Designing a minibinder against a DUF3850 domain-containing protein

The target was a DUF3850 domain-containing protein from Vibrionaceae, possibly one domain of a longer chain.

Target sequence: MRQIKFHELIIHAAEFTDILSGRKTHQLCLNHHQYQVGDVLMVFEIDEQGEMTGQEMTSQITHVLQGGSFGLAEGWCVLSLANTTPLQGIRMIGYLRDRLQEHCDYIETQVPQIQRKGHATTDAERAVQAGRCWVDEATHFLKKFPMAEMS

The site combined a helical surface, rich in aliphatic and aromatic side chains, with neighbouring strands that carried both nonpolar and acidic groups. The binder was a helical miniprotein of 92 residues.

Starting sequence: MSEEEEAALREMEELAEAFEGALSPEEKQFVEFFKSKLKRSGASPSFIVDAVFLFLMMLAGVSLSELARYLTMSPEEKAEYRRRVIEAARRR

In silico complex, binder last:
Amino acid sequence: MRQIKFHELIIHAAEFTDILSGRKTHQLCLNHHQYQVGDVLMVFEIDEQGEMTGQEMTSQITHVLQGGSFGLAEGWCVLSLANTTPLQGIRMIGYLRDRLQEHCDYIETQVPQIQRKGHATTDAERAVQAGRCWVDEATHFLKKFPMAEMS
Amino acid sequence: MSEEEEAALREMEELAEAFEGALSPEEKQFVEFFKSKLKRSGASPSFIVDAVFLFLMMLAGVSLSELARYLTMSPEEKAEYRRRVIEAARRR
Repeated sequence: MRQIKFHELIIHAAEFTDILSGRKTHQLCLNHHQYQVGDVLMVFEIDEQGEMTGQEMTSQITHVLQGGSFGLAEGWCVLSLANTTPLQGIRMIGYLRDRLQEHCDYIETQVPQIQRKGHATTDAERAVQAGRCWVDEATHFLKKFPMAEMS
Repeated sequence: MSEEEEAALREMEELAEAFEGALSPEEKQFVEFFKSKLKRSGASPSFIVDAVFLFLMMLAGVSLSELARYLTMSPEEKAEYRRRVIEAARRR
């Protein structure tokens, strides 16, 4: 059995939004990549100037309509798509980010007590710095994956 | 793919193998999704490996304090810590 391939698809913002929301469930494209049912599209959004916006999603190909009949030119295809962005995993990264942020906030409230007891604060400060750095990286990562609409 | 990306891919495969029986199909899909992002997401390979590792440790019940301490480690210390976790998971 052929291994599932990952393909890239670059589309404009209006199409990206339509696919993300579920209003559009297909994509017309040139069949240069030998798309097959079960393959995954990594979809990247561009703006009117052709610049990447930084937003992404994934979709799985559920059907391929080949060109050469019914008015669809040879060499073209229509892909049927299901949105497969792994939202549970993305939400878990968000959960971890929020919990680490709360943990960093808590540590910072404890620094005066640590100092009052005459203990060094360098371990606490290092933990906060490392945790907040990861929180910032996670925030940037999550901005790439707008939440799928519930309907 | 860079050497750093290849090393991260191998590590994520090793982590997934070590935890195979503990992962639901959806959690396995999460790991595969992050593997696909190594080339194209703009996120550093180290962030991606950390994200997967922290996810697995949280599922295993590791405290937030220990997860935060892990984040203070150097890349070499992190790699050694992950190796020890993988070996412990394989012995189960």

All structures and binding outcomes here came from computation, not experiment. Each step was compared with the reference, meaning the best design up to that point. The first reference was the starting design, which could not be placed reliably on the target.

1. Leu54Tyr put a phenol ring into binder helix 3, where the leucine's partners were unknown. As a variant of the reference, it was a weaker predicted binder and was dropped. Its placement was also uncertain, so no contact explained the loss.

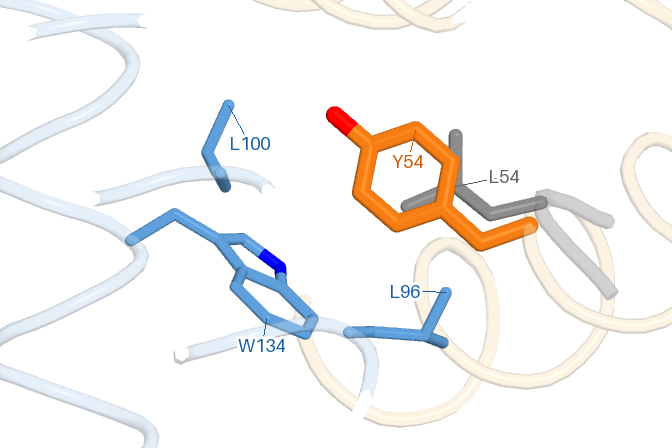
Leu54Tyr near target Leu96, Leu100 and Trp134, with the old binder overlaid on the new pose, the old side chain gray, the new one orange and target residues blue. Here and below, any dashes link polar atoms that lie close in one sampled model; a bond that most other predictions lack is treated as absent in the text.

2. Here Ser36Lys/Leu71Val was examined, adding a positive charge to helix 2 and shortening a nonpolar side chain in helix 4. Neither original residue had defined contacts. Predicted binding was diminished, and the pair was set aside with its two effects unseparated.

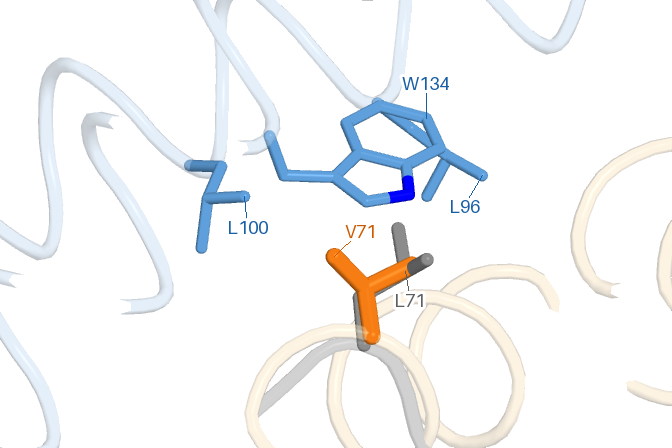
Leu71Val, overlaid on the new pose, near target Leu96, Leu100 and Trp134.

3. Phe55His was tried in helix 3, exchanging a ring with no established partner for a smaller, more polar one. Modelled binding dropped. Loss of nonpolar surface may have mattered, but there was no dependable complex to check this against.

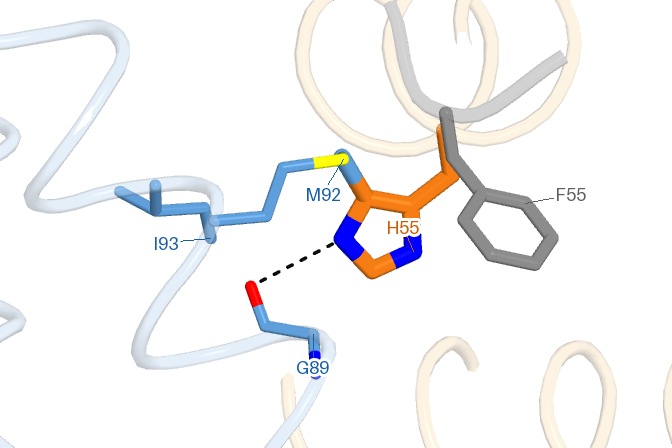
Phe55His, overlaid on the new pose, near target Gly89, Met92 and Ile93.

4. Phe55Arg replaced the same ring with a long, positively charged side chain. This variant was computed to be a weaker binder than the reference. Together with the histidine result, it suggested a preference for a nonpolar residue at position 55, although the binding geometry stayed unresolved.

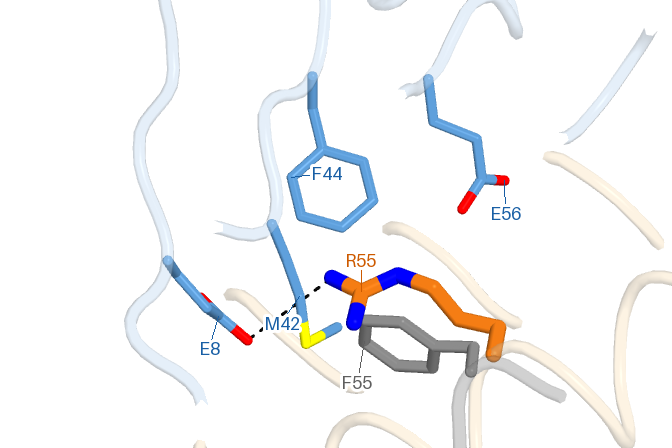
Phe55Arg, overlaid on the new pose, near target Glu8, Met42, Phe44 and Glu56.

5. Leu54Phe was examined next, returning to the helix 3 leucine with a ring that lacked tyrosine's hydroxyl. Predicted binding was reduced, again without a trustworthy placement. Since both rings fared poorly, bulk or shape seemed a likelier cause than polarity.

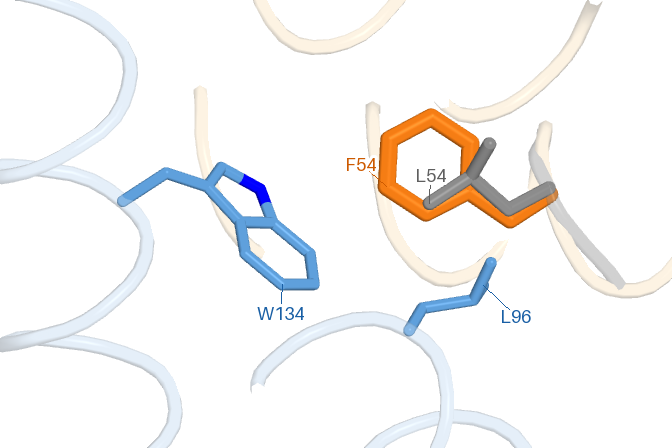
Leu54Phe, overlaid on the new pose, near target Leu96 and Trp134.

6. Arg40Asp/Ser41Arg reversed a charge in helix 2 and put an arginine in the following loop, at positions with no assigned partners. Binding fell in the model. The complex remained too uncertain to blame either mutation.

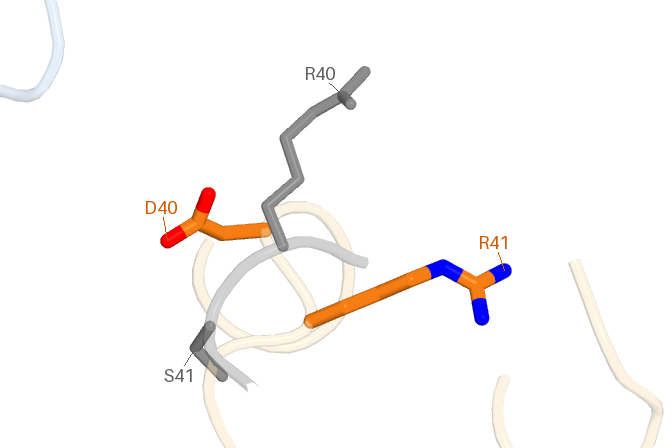
Arg40Asp/Ser41Arg, overlaid on the new pose, with no target residue close enough to draw.

7. Glu26Leu/Leu67Pro removed a charge from helix 2 and introduced proline into helix 4; the original contacts were unknown. The variant was a weaker predicted binder, leaving the starting design as the reference. Proline lacks the backbone amide hydrogen that helices use and may have disturbed the fold, but it was not tested alone.

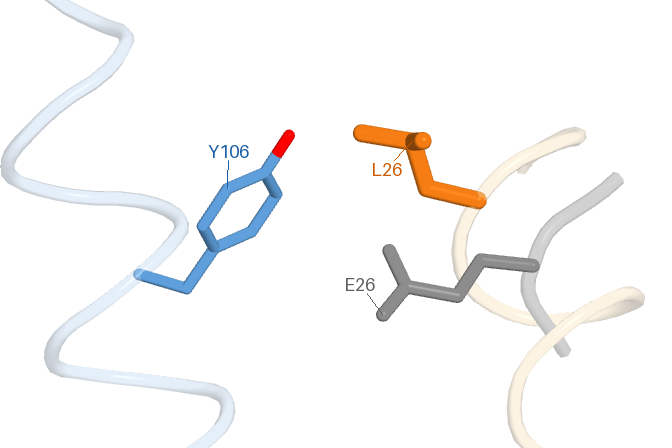
Glu26Leu, overlaid on the new pose, near target Tyr106.

8. Here Ala43Trp/Met58Phe was examined, placing aromatic rings in the loop before helix 3 and in that helix itself. Neither old residue had a known partner. Predicted binding was enhanced, and the variant became the reference, now with a well-defined position on the target. Binder Trp43 lay against target His140, Phe141 and Lys144, while binder Phe58 met target Met92. The rings plausibly anchored the binder by burying surface at separate patches, though their individual shares were unknown.

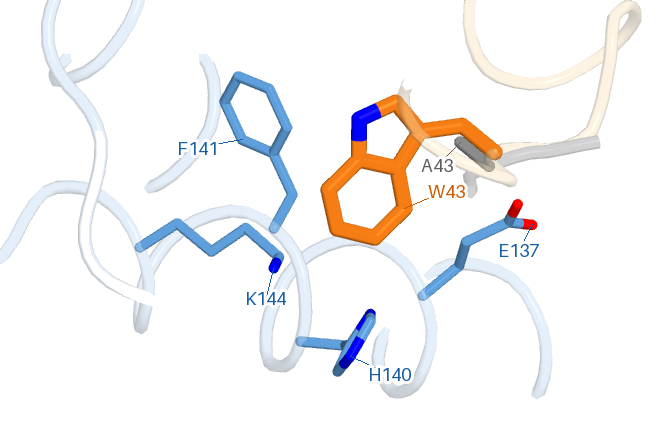
Ala43Trp beside target Glu137, His140, Phe141 and Lys144.

9. Glu32Asp was tried in helix 2, where the glutamate rested against target Phe6. Modelled binding held roughly steady, and the reference was kept. The shorter aspartate made no persistent target contact, suggesting that this touch on Phe6 contributed little.

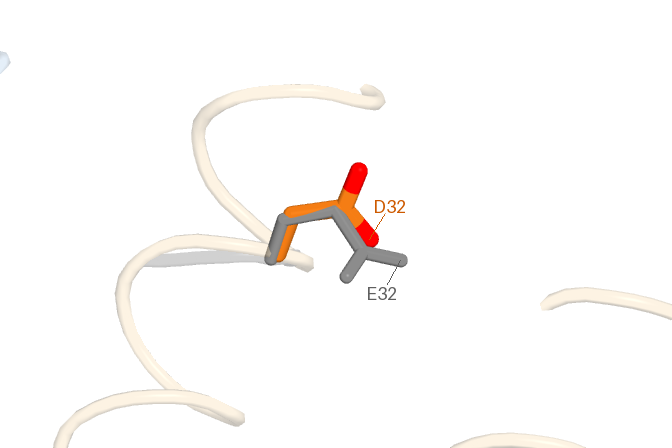
Glu32Asp, overlaid on the new pose, with no target residue close enough to draw.

10. Lys28Arg/Phe47Glu changed a helix 2 lysine with no lasting target contact and a helix 3 phenylalanine nestled among target Trp134, Glu137, Ala138 and Phe141. The variant was predicted to be a far weaker binder and was discarded. It could no longer be placed reliably. Exchanging a well-packed ring for a carboxylate beside target Glu137 seemed the likelier cause, although the conservative lysine mutation was not ruled out.

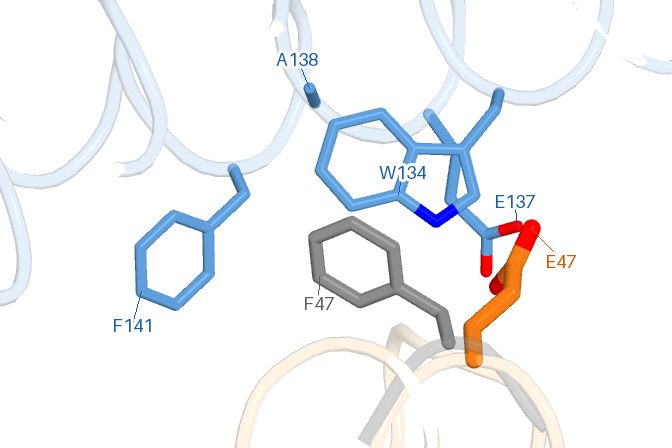
Phe47Glu, with the variant overlaid on the earlier pose, near target Trp134, Glu137, Ala138 and Phe141.

11. Gln29Leu/Asp50Glu was examined next. Binder Gln29, in helix 2, only grazed target Gln60 and Thr84, whereas Asp50, in helix 3, lay against target Trp134 and hydrogen-bonded to it. Predicted binding was diminished, and the pair was not kept. The binding geometry became uncertain. A longer acid may have fitted poorly beside the indole, but the leucine could also have contributed.

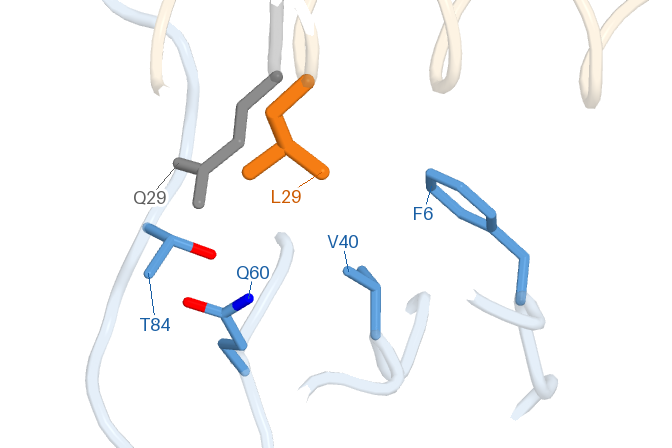
Gln29Leu near target Phe6, Val40, Gln60 and Thr84.

12. Leu54Trp was tried at the helix 3 leucine, now seen to sit among target Met92, Leu96 and Trp134. Modelled binding dropped sharply, so leucine stayed. No dependable complex remained. With tyrosine, phenylalanine and tryptophan all unfavorable, this space probably suited a compact aliphatic side chain better than a broad, rigid ring.

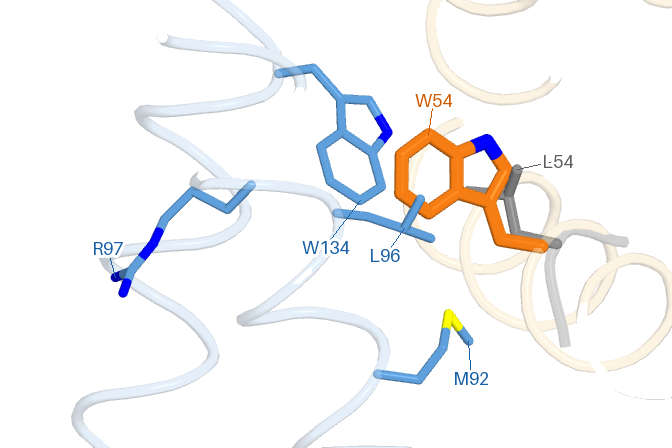
Leu54Trp, with the variant overlaid on the earlier pose, near target Met92, Leu96, Arg97 and Trp134.

13. Phe58Tyr/Ala68Ile altered the helix 3 ring touching target Met92 and a helix 4 alanine touching target Arg99 and Leu100. The variant was a stronger predicted binder and became the reference. Binder Tyr58 reached target Leu96 as well as Met92, and binder Ile68 met target Leu100, His103 and Ala127. Elsewhere, binder Phe30 gained contact with target Ile93, binder Leu64 shifted from target Leu96 to His103, and binder Ser65 hydrogen-bonded to that histidine. Hydrogen bonds from binder Ser44 to target Glu137 and from binder Asp50 to target Trp134 were lost. Fuller nonpolar packing probably outweighed those losses, though neither mutation could be credited alone.

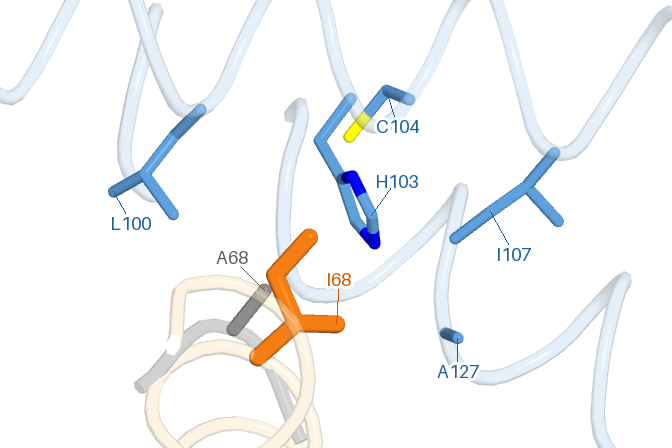
Ala68Ile, overlaid on the new pose, near target Leu100, His103, Cys104, Ile107 and Ala127.

14. Here Leu64Glu was examined, at a helix 4 position lying against target Arg99 and His103. Predicted binding was enhanced, and the mutation was carried forward. Binder Glu64 hydrogen-bonded to target Tyr95 and leaned on both Tyr95 and Arg99. A carboxylate plausibly suited this hydroxyl and nearby positive charge better than leucine did. The hydrogen bonds of binder Ser44 and Asp50 also returned, and binder Leu67 met target Leu96, while the contacts just gained by binder Phe30, Tyr58 and Ser65 disappeared.

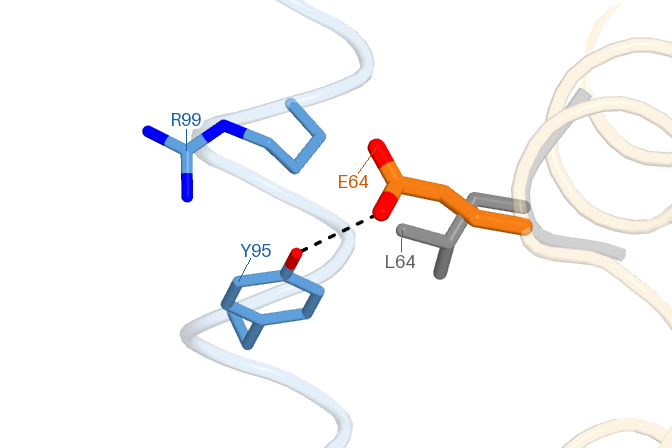
Leu64Glu, overlaid on the new pose, near target Tyr95 and Arg99.

15. Asp50Phe/Leu71Val was tried on two neighbours of target Trp134: the helix 3 aspartate hydrogen-bonded to it, and the helix 4 leucine touched both it and target Leu100. Binding fell steeply in the model, and the pair was rejected. The variant had no reliable placement. Crowding by the ring, a gap left by valine, or both may have disrupted packing around the indole.

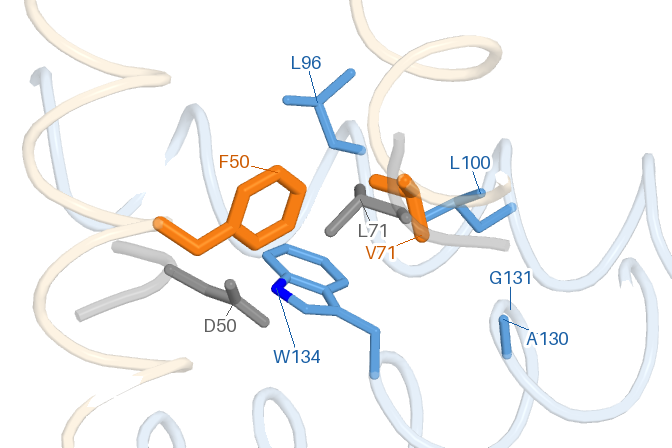
Asp50Phe/Leu71Val near target Leu96, Leu100, Ala130, Gly131 and Trp134.

16. Lys78Arg kept the positive charge of a helix 5 residue that only brushed target Trp134. The variant was predicted to bind about as well as the reference, which was retained. Arginine made the same glancing contact, consistent with a peripheral position.

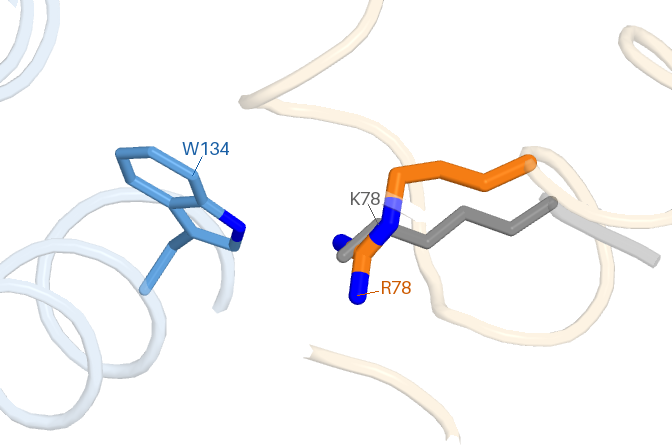
Lys78Arg near target Trp134.

The best design overall came from step 14. It differed from the start by Ala43Trp/Met58Tyr/Leu64Glu/Ala68Ile and had far better predicted binding, with a confidently modelled interface.

Final sequence: MSEEEEAALREMEELAEAFEGALSPEEKQFVEFFKSKLKRSGWSPSFIVDAVFLFLMYLAGVSESELIRYLTMSPEEKAEYRRRVIEAARRR

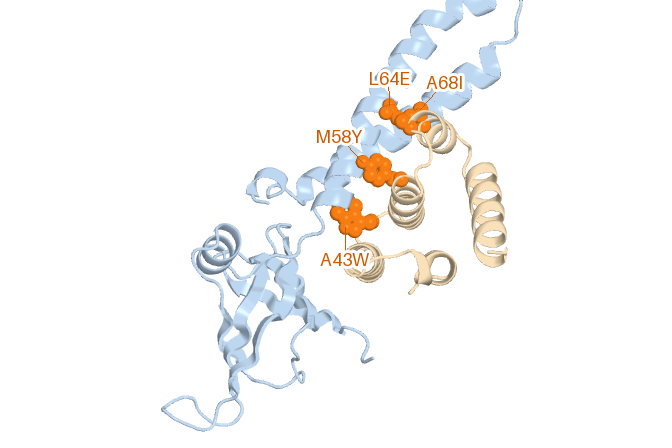
The final complex, with the target pale blue, the binder pale orange and side chains that differ from the start as orange spheres.

On this target, the predictions favored nonpolar coverage of the helical surface. Binder Phe47, Leu54 and Leu71 surrounded target Trp134, while binder Phe55 and Tyr58 covered target Met92. The preferred pattern was aromatic at binder positions 43, 47, 55 and 58 and aliphatic at 54, 68 and 71, although only 54 and 55 were tested singly.

Polar groups completed the modelled interface. Glutamate was favored over leucine at binder position 64, beside target Tyr95 and Arg99, and binder Ser44 and Asp50 supplied hydrogen bonds. On the strands, binder Lys37 and Arg40 formed salt bridges with target Glu56 and Glu8, respectively. Conservative swaps at binder positions 32 and 78 made little difference.

The predictions argued against aromatic rings at binder position 54 and polar or charged residues at 55. Less certainly, because the mutations came in pairs, they disfavored an acid at 40 or 47, a larger residue at 50, proline at 67 and valine at 71.